The target was the copper resistance protein NlpE N-terminal domain-containing protein from Pontibacter.

Target sequence: MMMKNILPFFLLAALHLSSGEAQASDSNKIVPTERTSVLTTQKAAGGTYVGTIPCADCKGIKMELTLADNKAGKGKTYVLKQTYLGKPAGKNALQSTGKWFAATGNSQNPKAVIYQLIPDKAYEPLYFERLNDKTIEMLDQDQNKIAAKGNYKLQKQP

Starting minibinder sequence: GVRFEKENGRPIVYLYEDGKLVKTVRFKPYVKLTDEVSQDLKNILSEISDVEYIKRILRPYDVQ

The two are predicted to dock like this:
Amino acid sequence: MMMKNILPFFLLAALHLSSGEAQASDSNKIVPTERTSVLTTQKAAGGTYVGTIPCADCKGIKMELTLADNKAGKGKTYVLKQTYLGKPAGKNALQSTGKWFAATGNSQNPKAVIYQLIPDKAYEPLYFERLNDKTIEMLDQDQNKIAAKGNYKLQKQP
Amino acid sequence: GVRFEKENGRPIVYLYEDGKLVKTVRFKPYVKLTDEVSQDLKNILSEISDVEYIKRILRPYDVQ
């Protein structure tokens, strides 16, 4: 049942998150624009990030996430190793691969830079917020901060 | 297939199955995709034939 509604030509998107609209009037070339910041963040994404997150039925999940940007192909790929601590050796690790991209914004923070990890197989995607040059944080399935206690941060390895 | 559009700067993704539109995903207003990021997402989705998996990938963005 399809009603063709005119877009409500209602320019009420007058929510002025105007601060995000790239006032690049300062030409001191020290301050990257918002667009440049996204590109810089994607280039800085490369590397291996390691941390241990809580596990309800084990001692913790050691996550080792390697993000890569293979510019020649369909280039942004990842490898994720998850080791379930306290489970028998030889049966306690999973490795998965997929592609990633960065987007900006979740309901908690419209400036959050979030890596989307899209598995090659039809597993659930994973989401990590970049907190700074060395730290990313695992998010819930709505891309918001996980409210449960414990560590959800991964640290970039040298 | 998928088709990416913008409507007043907001991303919209149309999902087709057998040439028929089966879902329109309008992105939540706080999500920003630059042209590069939109191309990355488009490249990822173009390799997926399972429309239900595409819906799952897009779920966090869908204003629903």

All structures and binding changes described here were predicted computationally, and none was measured at the bench.

## Candidate 1

Carrying Glu7Arg and Pro60Asn, the binder was impaired in predicted binding relative to the template, initially the starting design. Position 7, in the first strand, made no steady target contact with either side chain. Pro60, in helix 2, had packed against target Tyr127 and Gln143. Asparagine kept Gln143, reached Asp142 and hydrogen-bonded to the Gln141 backbone, but left Tyr127. The polar contact may have been a poor exchange for ring packing, although the mutations were not separated.

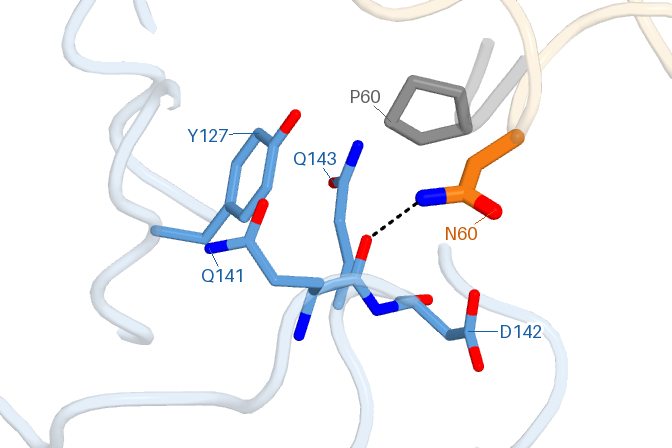
Pro60Asn beside target Tyr127 and Gln141 to Gln143, with the old side chain gray, the new one orange and target residues blue. Throughout, dashed lines are the polar contacts of just the one model drawn; the text goes by what most predictions agree on, which may be fewer bonds.

## Candidate 2

Here Leu41Trp and Arg59His were examined, and predicted binding was greatly diminished. Leu41, in helix 1, had rested on target Phe101, while Arg59, in helix 2, had formed a salt bridge with target Asp142. The variant could not be placed reliably. Tryptophan may have been too bulky, and histidine is shorter than arginine and mostly uncharged.

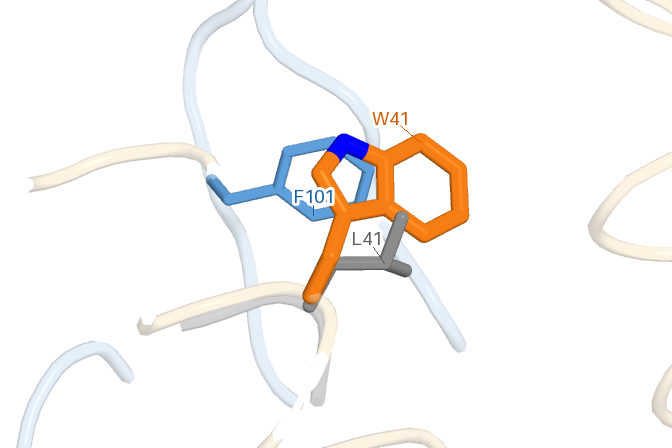
Leu41Trp near target Phe101, overlaid on the template's pose.

## Candidate 3

The modelled interaction of the Tyr53Ser and Pro60Lys variant lost much strength against the template. Tyr53, in helix 2, had contacted target Ala122 and hydrogen-bonded to the backbone of Pro119 and Lys121. No dependable complex emerged. Serine probably lacked the reach for this loop, while lysine put a flexible, charged chain where the binder's proline had met target Tyr127.

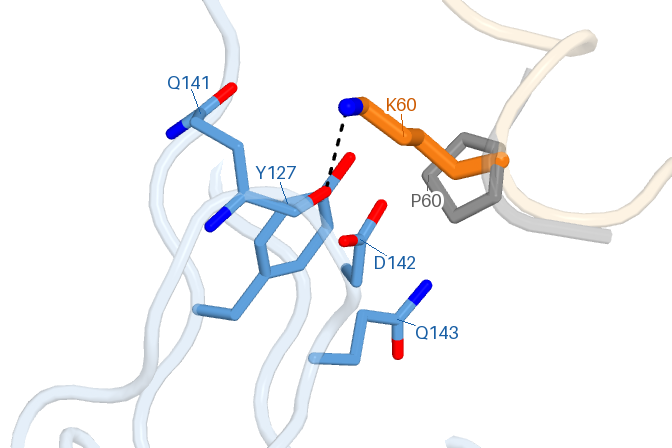
Pro60Lys with target Tyr127, Gln141, Asp142 and Gln143.

## Candidate 4

Ser46Pro and Tyr61Trp in the binder were expected to lower affinity sharply. Ser46 had no steady target contact, whereas Tyr61, in helix 2, had hydrogen-bonded to target Gln116. The variant's binding mode was uncertain. Proline could have disrupted helix 1, and tryptophan replaced the tyrosine hydroxyl with a larger ring system, so either might have been responsible.

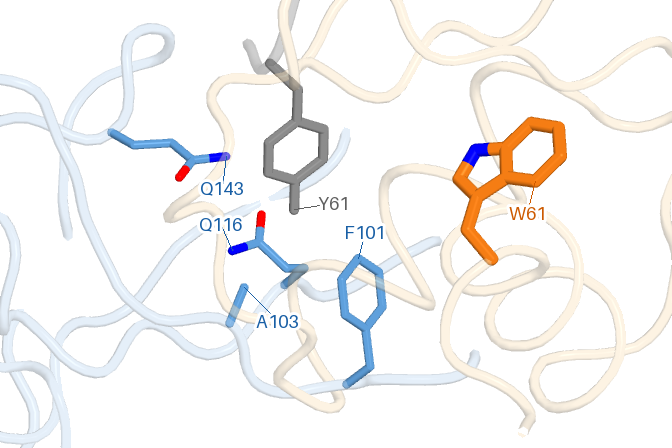
Tyr61Trp overlaid on the template's pose, near target Phe101, Ala103, Gln116 and Gln143.

## Candidate 5

With Tyr30Ile and Leu33Ile, the binder was impaired in predicted binding. Both positions lay in the loop before helix 1. Tyr30 had covered target Gly105, Asn106 and Ser107, but isoleucine met Pro110 instead. Position 33 retained its contact with target Ala103. Losing the flat ring against the target loop was the more visible change, though its effect was not isolated.

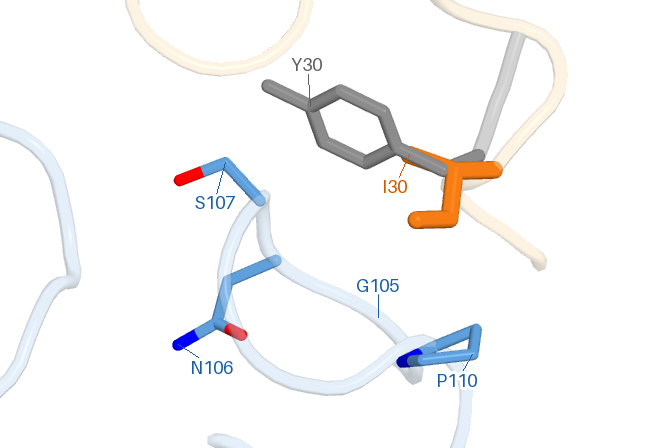
Tyr30Ile with target Gly105, Asn106, Ser107 and Pro110.

## Candidate 6

Val31Ala and Tyr61Gln were examined next, and computed binding was severely diminished. The binder's loop residue Val31 had only grazed target Thr104 and Gly105, whereas Tyr61 had bonded to target Gln116. No credible arrangement was found for the variant. Glutamine can hydrogen-bond, but may have lacked the reach and rigidity of tyrosine.

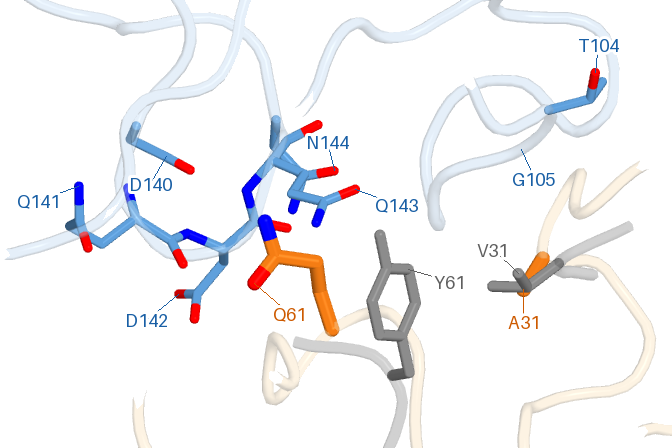
Tyr61Gln and Val31Ala overlaid on the template's pose, with target Thr104, Gly105 and Asp140 to Asn144.

## Candidate 7

The predicted interaction of the Asp18Asn variant kept roughly the strength of the template. This binder loop position had no steady target contact before or after, consistent with its charge mattering little. The mutation was not retained.

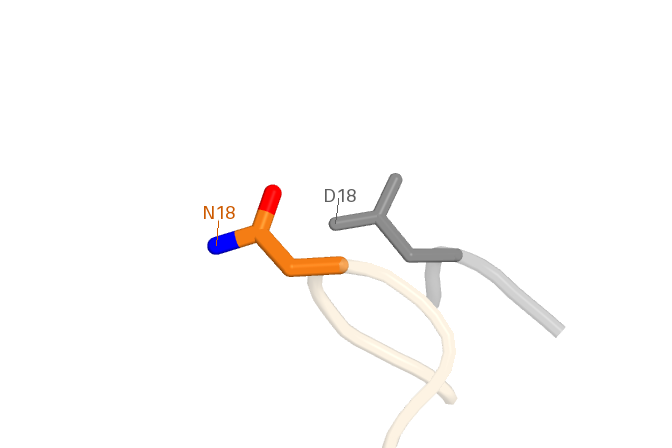
Asp18Asn, with no target residue close enough to be drawn.

## Candidate 8

Leu33Ala and Tyr61His were expected to lower affinity substantially. Leu33 had lain against target Ala103, and Tyr61 had bonded to target Gln116. The variant's placement was unreliable, so its contacts could not be interpreted. Both side chains became shorter, plausibly loosening the fit at both sites.

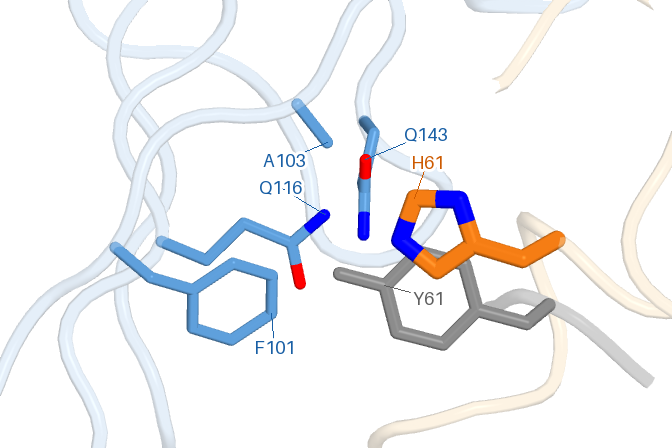
Tyr61His with target Phe101, Ala103, Gln116 and Gln143.

## Candidate 9

Carrying Glu47His and Pro60Lys, the binder was heavily impaired in modelled binding. Glu47, in helix 1, had paired with target Lys99, and Pro60 had packed on target Tyr127 and Gln143. No trustworthy complex was obtained. Histidine removed the negative charge needed for the salt bridge, and lysine again displaced the compact proline ring, but their shares of the loss were unresolved.

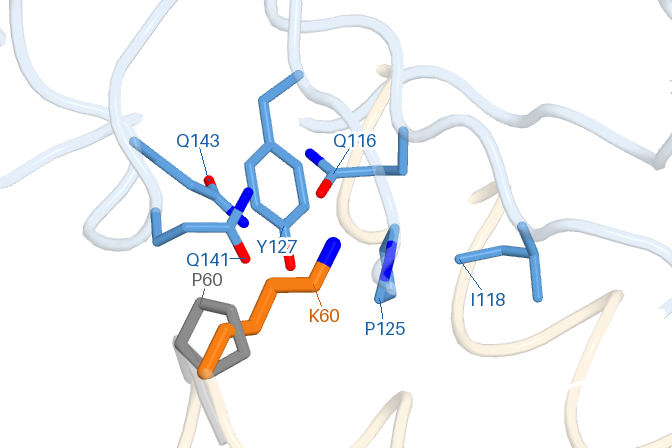
Pro60Lys overlaid on the template's pose, near target Pro125, Tyr127, Gln141 and Gln143.

## Candidate 10

Here Ile44Leu and Tyr53Leu were examined, and predicted binding fell steeply. Ile44, in helix 1, had fitted among target Lys99, Phe101 and Ile118, while Tyr53 had engaged the target loop from Pro119 to Ala122. The variant had no well-defined binding mode. Leucine preserved hydrophobicity at position 44 but altered the branching, and at position 53 it offered no side-chain hydrogen bond.

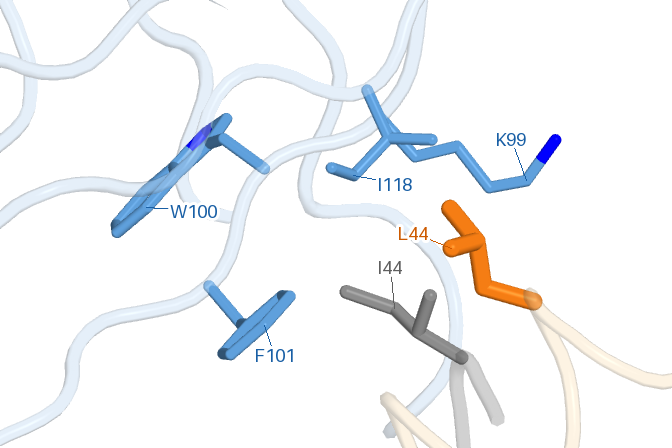
Ile44Leu with target Lys99, Trp100, Phe101 and Ile118.

## Candidate 11

The computed interaction of the Val31Glu and Ile57Leu variant was far weaker than that of the template. Val31 had sat at the margin of target Thr104 and Gly105, and Ile57, in helix 2, had packed against target Ile118. The variant could not be positioned with confidence. A new charge at the interface edge or a reshaped hydrophobic contact could have contributed.

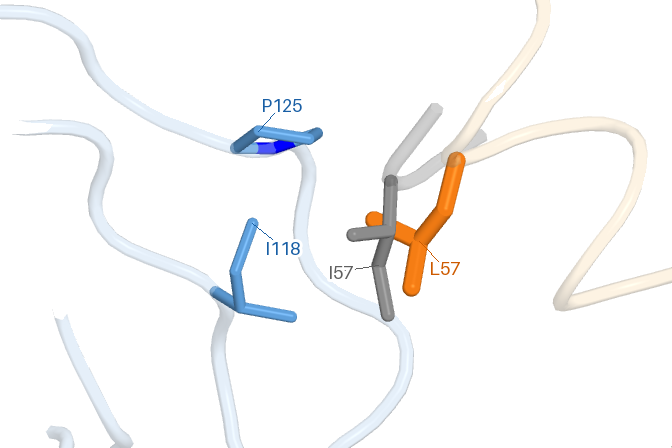
Ile57Leu with target Ile118 and Pro125.

## Candidate 12

Phe4Met in the binder was expected to raise affinity substantially. Neither side chain at this first-strand position contacted the target steadily. Elsewhere, binder Tyr53 gained packing on target Lys121, and the backbone of binder Ile57 gained a hydrogen bond to target Gln116. The effect therefore appeared indirect, perhaps because flexible methionine let the fold seat helix 2 more favorably. This candidate became the template.

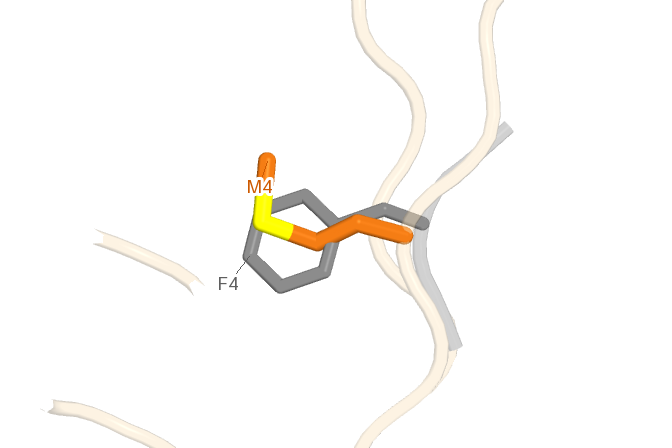
Phe4Met, with no target residue close enough to be drawn.

## Candidate 13

Carrying Ile44Asn and Tyr61Gln, the binder was severely impaired in predicted binding relative to the new template. There, Ile44 had packed on target Lys99 and Ile118, while Tyr61 had contacted target Phe101, Gln116 and Gln143 and hydrogen-bonded to both glutamines. The variant yielded no reliable complex. Placing polar amides at both positions probably sacrificed nonpolar packing.

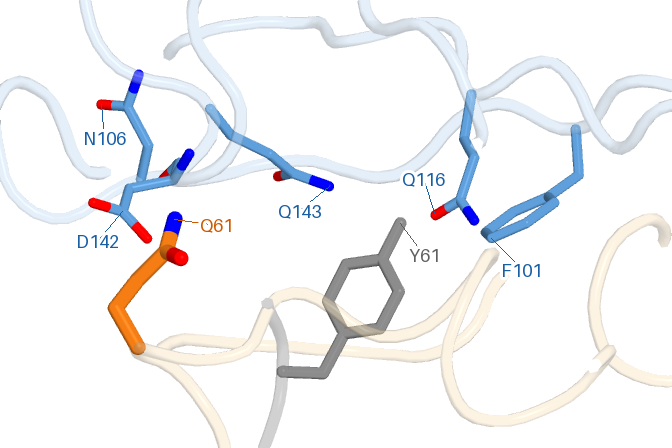
Tyr61Gln overlaid on the template's pose, near target Phe101, Gln116, Asp142 and Gln143.

## Candidate 14

Leu33Asp was examined alone, and it greatly diminished modelled binding. Leucine had packed against target Ala103, whereas aspartate made no steady contact. Binder Ile57 lost its bond to target Gln116, and binder Tyr61 lost its Phe101 packing and Gln143 bond. New packing by binder Asp40 and Ile44 on Phe101, and by Lys32 on Thr104, evidently did not compensate. A charged group appeared ill suited to this nonpolar patch.

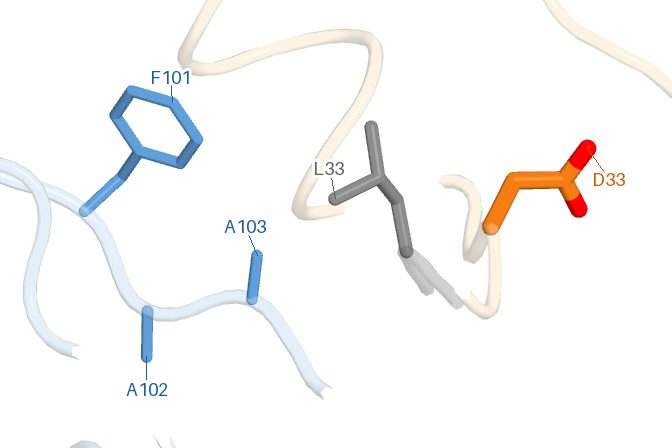
Leu33Asp with target Phe101, Ala102 and Ala103.

## Candidate 15

The predicted interaction of the Val37Ser and Val63Glu variant gained strength over the template. Val37, in helix 1, had packed on target Phe101, while serine hydrogen-bonded to the backbone of Ala102. Position 63, near the C-terminus, had no steady contact in either form. Binder Ile44 now reached Phe101, and Tyr53 gained packing on target Ile118 while losing its bonds to Pro119 and Lys121.

A small hydroxyl side chain plausibly suited the exposed backbone of the target strand, although neither mutation was tested alone. Both joined Phe4Met in the template.

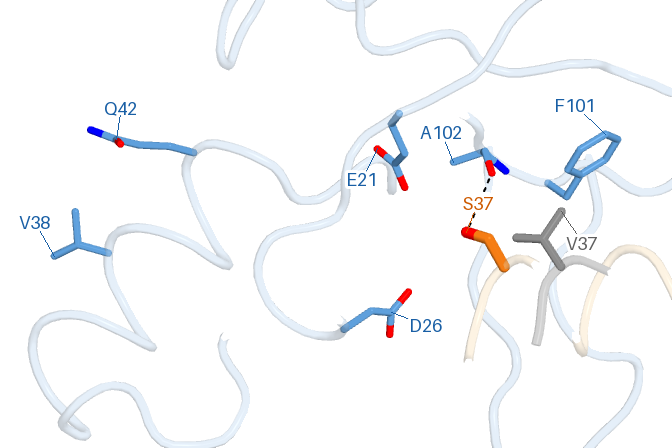
Val37Ser with nearby target residues, including Gln42, Phe101 and Ala102.

## Candidate 16

Tyr61His alone was expected to lower affinity. Histidine preserved the hydrogen bonds to target Gln116 and Gln143 but not tyrosine's packing on Phe101 and Gln143. Binder Ile44 also left Phe101, and Ile57 lost its Gln116 bond. Hydrogen bonding thus seemed insufficient at position 61 without a ring of the appropriate size.

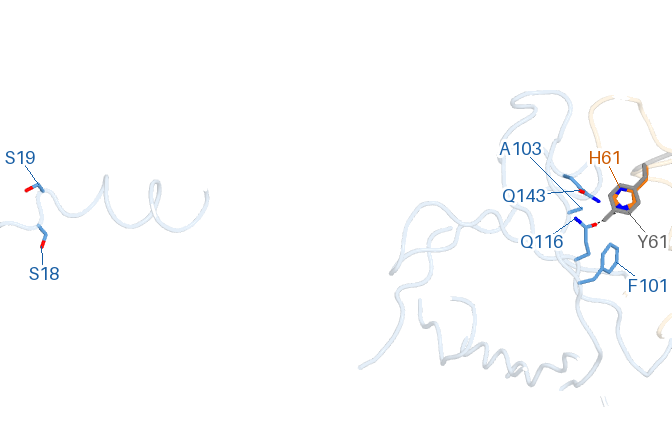
Tyr61His with target Phe101, Ala103, Gln116 and Gln143.

## Candidate 17

Carrying Leu41Met, the binder was impaired in computed binding. Methionine still touched target Phe101, as leucine had, but helix 2 lost the contacts of Tyr53 with target Ile118, Ile57 with Gln116 and Pro60 with Tyr127. Binder Tyr61 gained packing on Gln116. Together with the earlier tryptophan variant, this suggested that leucine's shape mattered beyond its hydrophobicity.

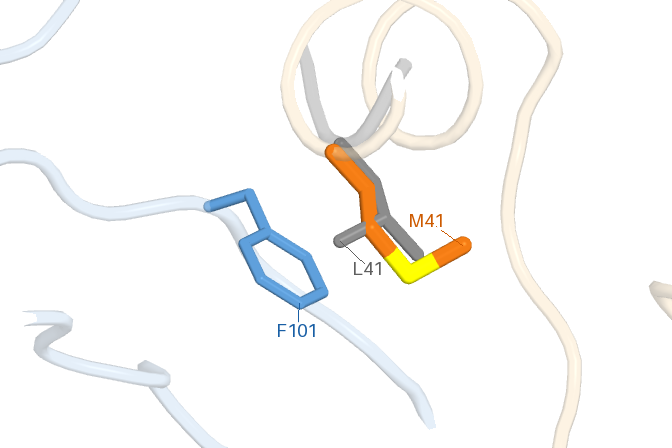
Leu41Met beside target Phe101.

## Candidate 18

Here Val31Tyr and Tyr53Leu were examined, and predicted binding was diminished. At position 31, tyrosine packed on target Gly105 and Gln143, where valine had made only marginal contact with Ala103 to Gly105, but neighboring binder Tyr30 lost Gly105. Tyr53 had packed on target Ile118 and Ala122 and bonded to the Tyr123 backbone, whereas leucine made no steady contact. That loss may have outweighed the added packing, though the mutations were not separated.

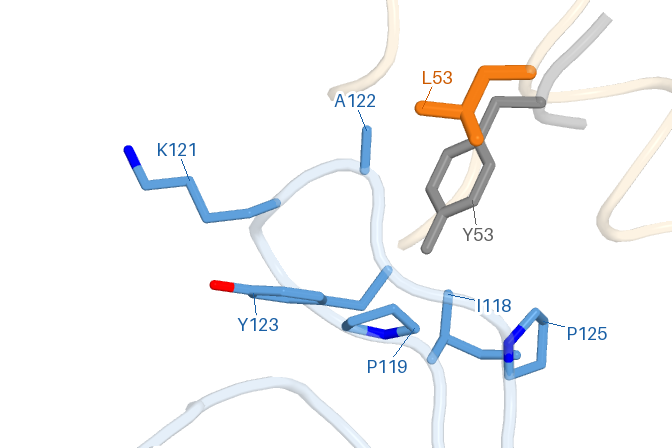
Tyr53Leu with target Ile118, Pro119, Lys121, Ala122, Tyr123 and Pro125.

## Candidate 19

The modelled interaction of the Asp40Trp and Pro60Leu variant lost strength against the template. Asp40, in helix 1, had formed a salt bridge with target Lys76. Tryptophan instead spread over Gly75, Lys76, Lys99 and Phe101 and bonded to the Trp100 backbone. Leucine kept proline's partners, target Tyr127 and Gln143, and added Asp142. However, binder Tyr53 and Tyr61 lost packing on Ala122 and Gln143, respectively. The added bulk may have unsettled the fit or failed to repay the lost charge pair.

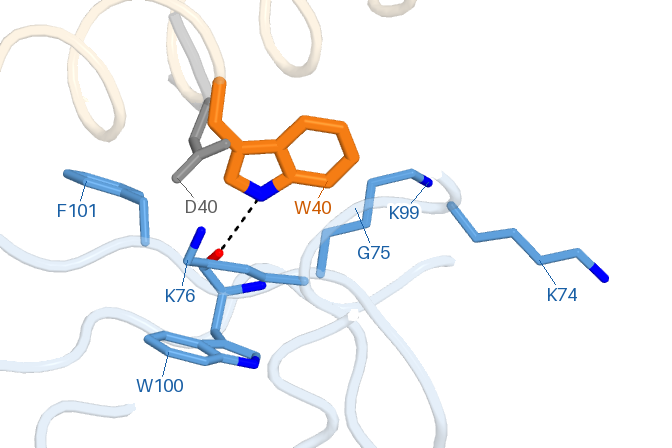
Asp40Trp with target Lys74 to Lys76 and Lys99 to Phe101.

## Final design and target preferences

The best design overall was candidate 15, which carried Phe4Met, Val37Ser and Val63Glu. Its interface was modelled with confidence, and its predicted binding was far stronger than that of the starting design.

Final sequence: GVRMEKENGRPIVYLYEDGKLVKTVRFKPYVKLTDESSQDLKNILSEISDVEYIKRILRPYDEQ

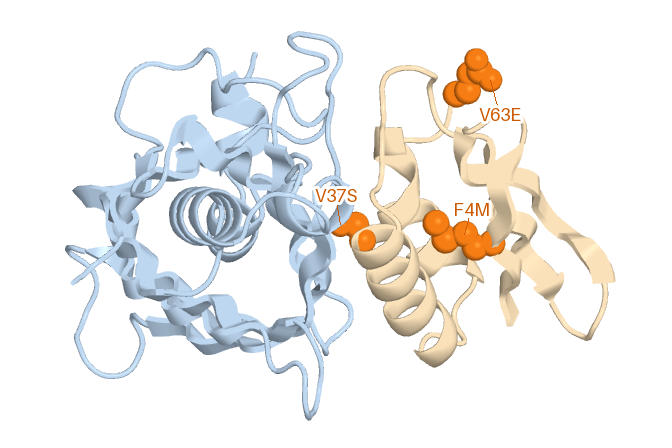
The final complex, with the target pale blue, the binder pale orange and side chains differing from the start as orange spheres.

The predictions favored closely fitted aliphatic side chains at binder Leu33, Leu41, Ile44 and Ile57, covering target Phe101, Ala103 and Ile118. They favored tyrosine at binder positions 30, 53 and 61, against the target's Gly105 to Ser107 loop, Ala122 region and Gln116/Gln143 pair, respectively, and a compact proline at position 60 against Tyr127. Around these, the final model paired binder Glu36 and Asp40 with target Lys76, Arg56 with Glu124 and Arg59 with Asp142. Backbone contacts linked binder Lys32 to target Thr104, and the serine at position 37 bonded to Ala102. Methionine at position 4 helped from outside the interface.

The predictions disfavored aspartate at position 33, methionine at 41 and histidine at 61, each tested alone. With less certainty, since the mutations were paired, they argued against replacing Tyr30, Ile44, Tyr53, Ile57 or Pro60, and against giving up salt bridges for greater bulk.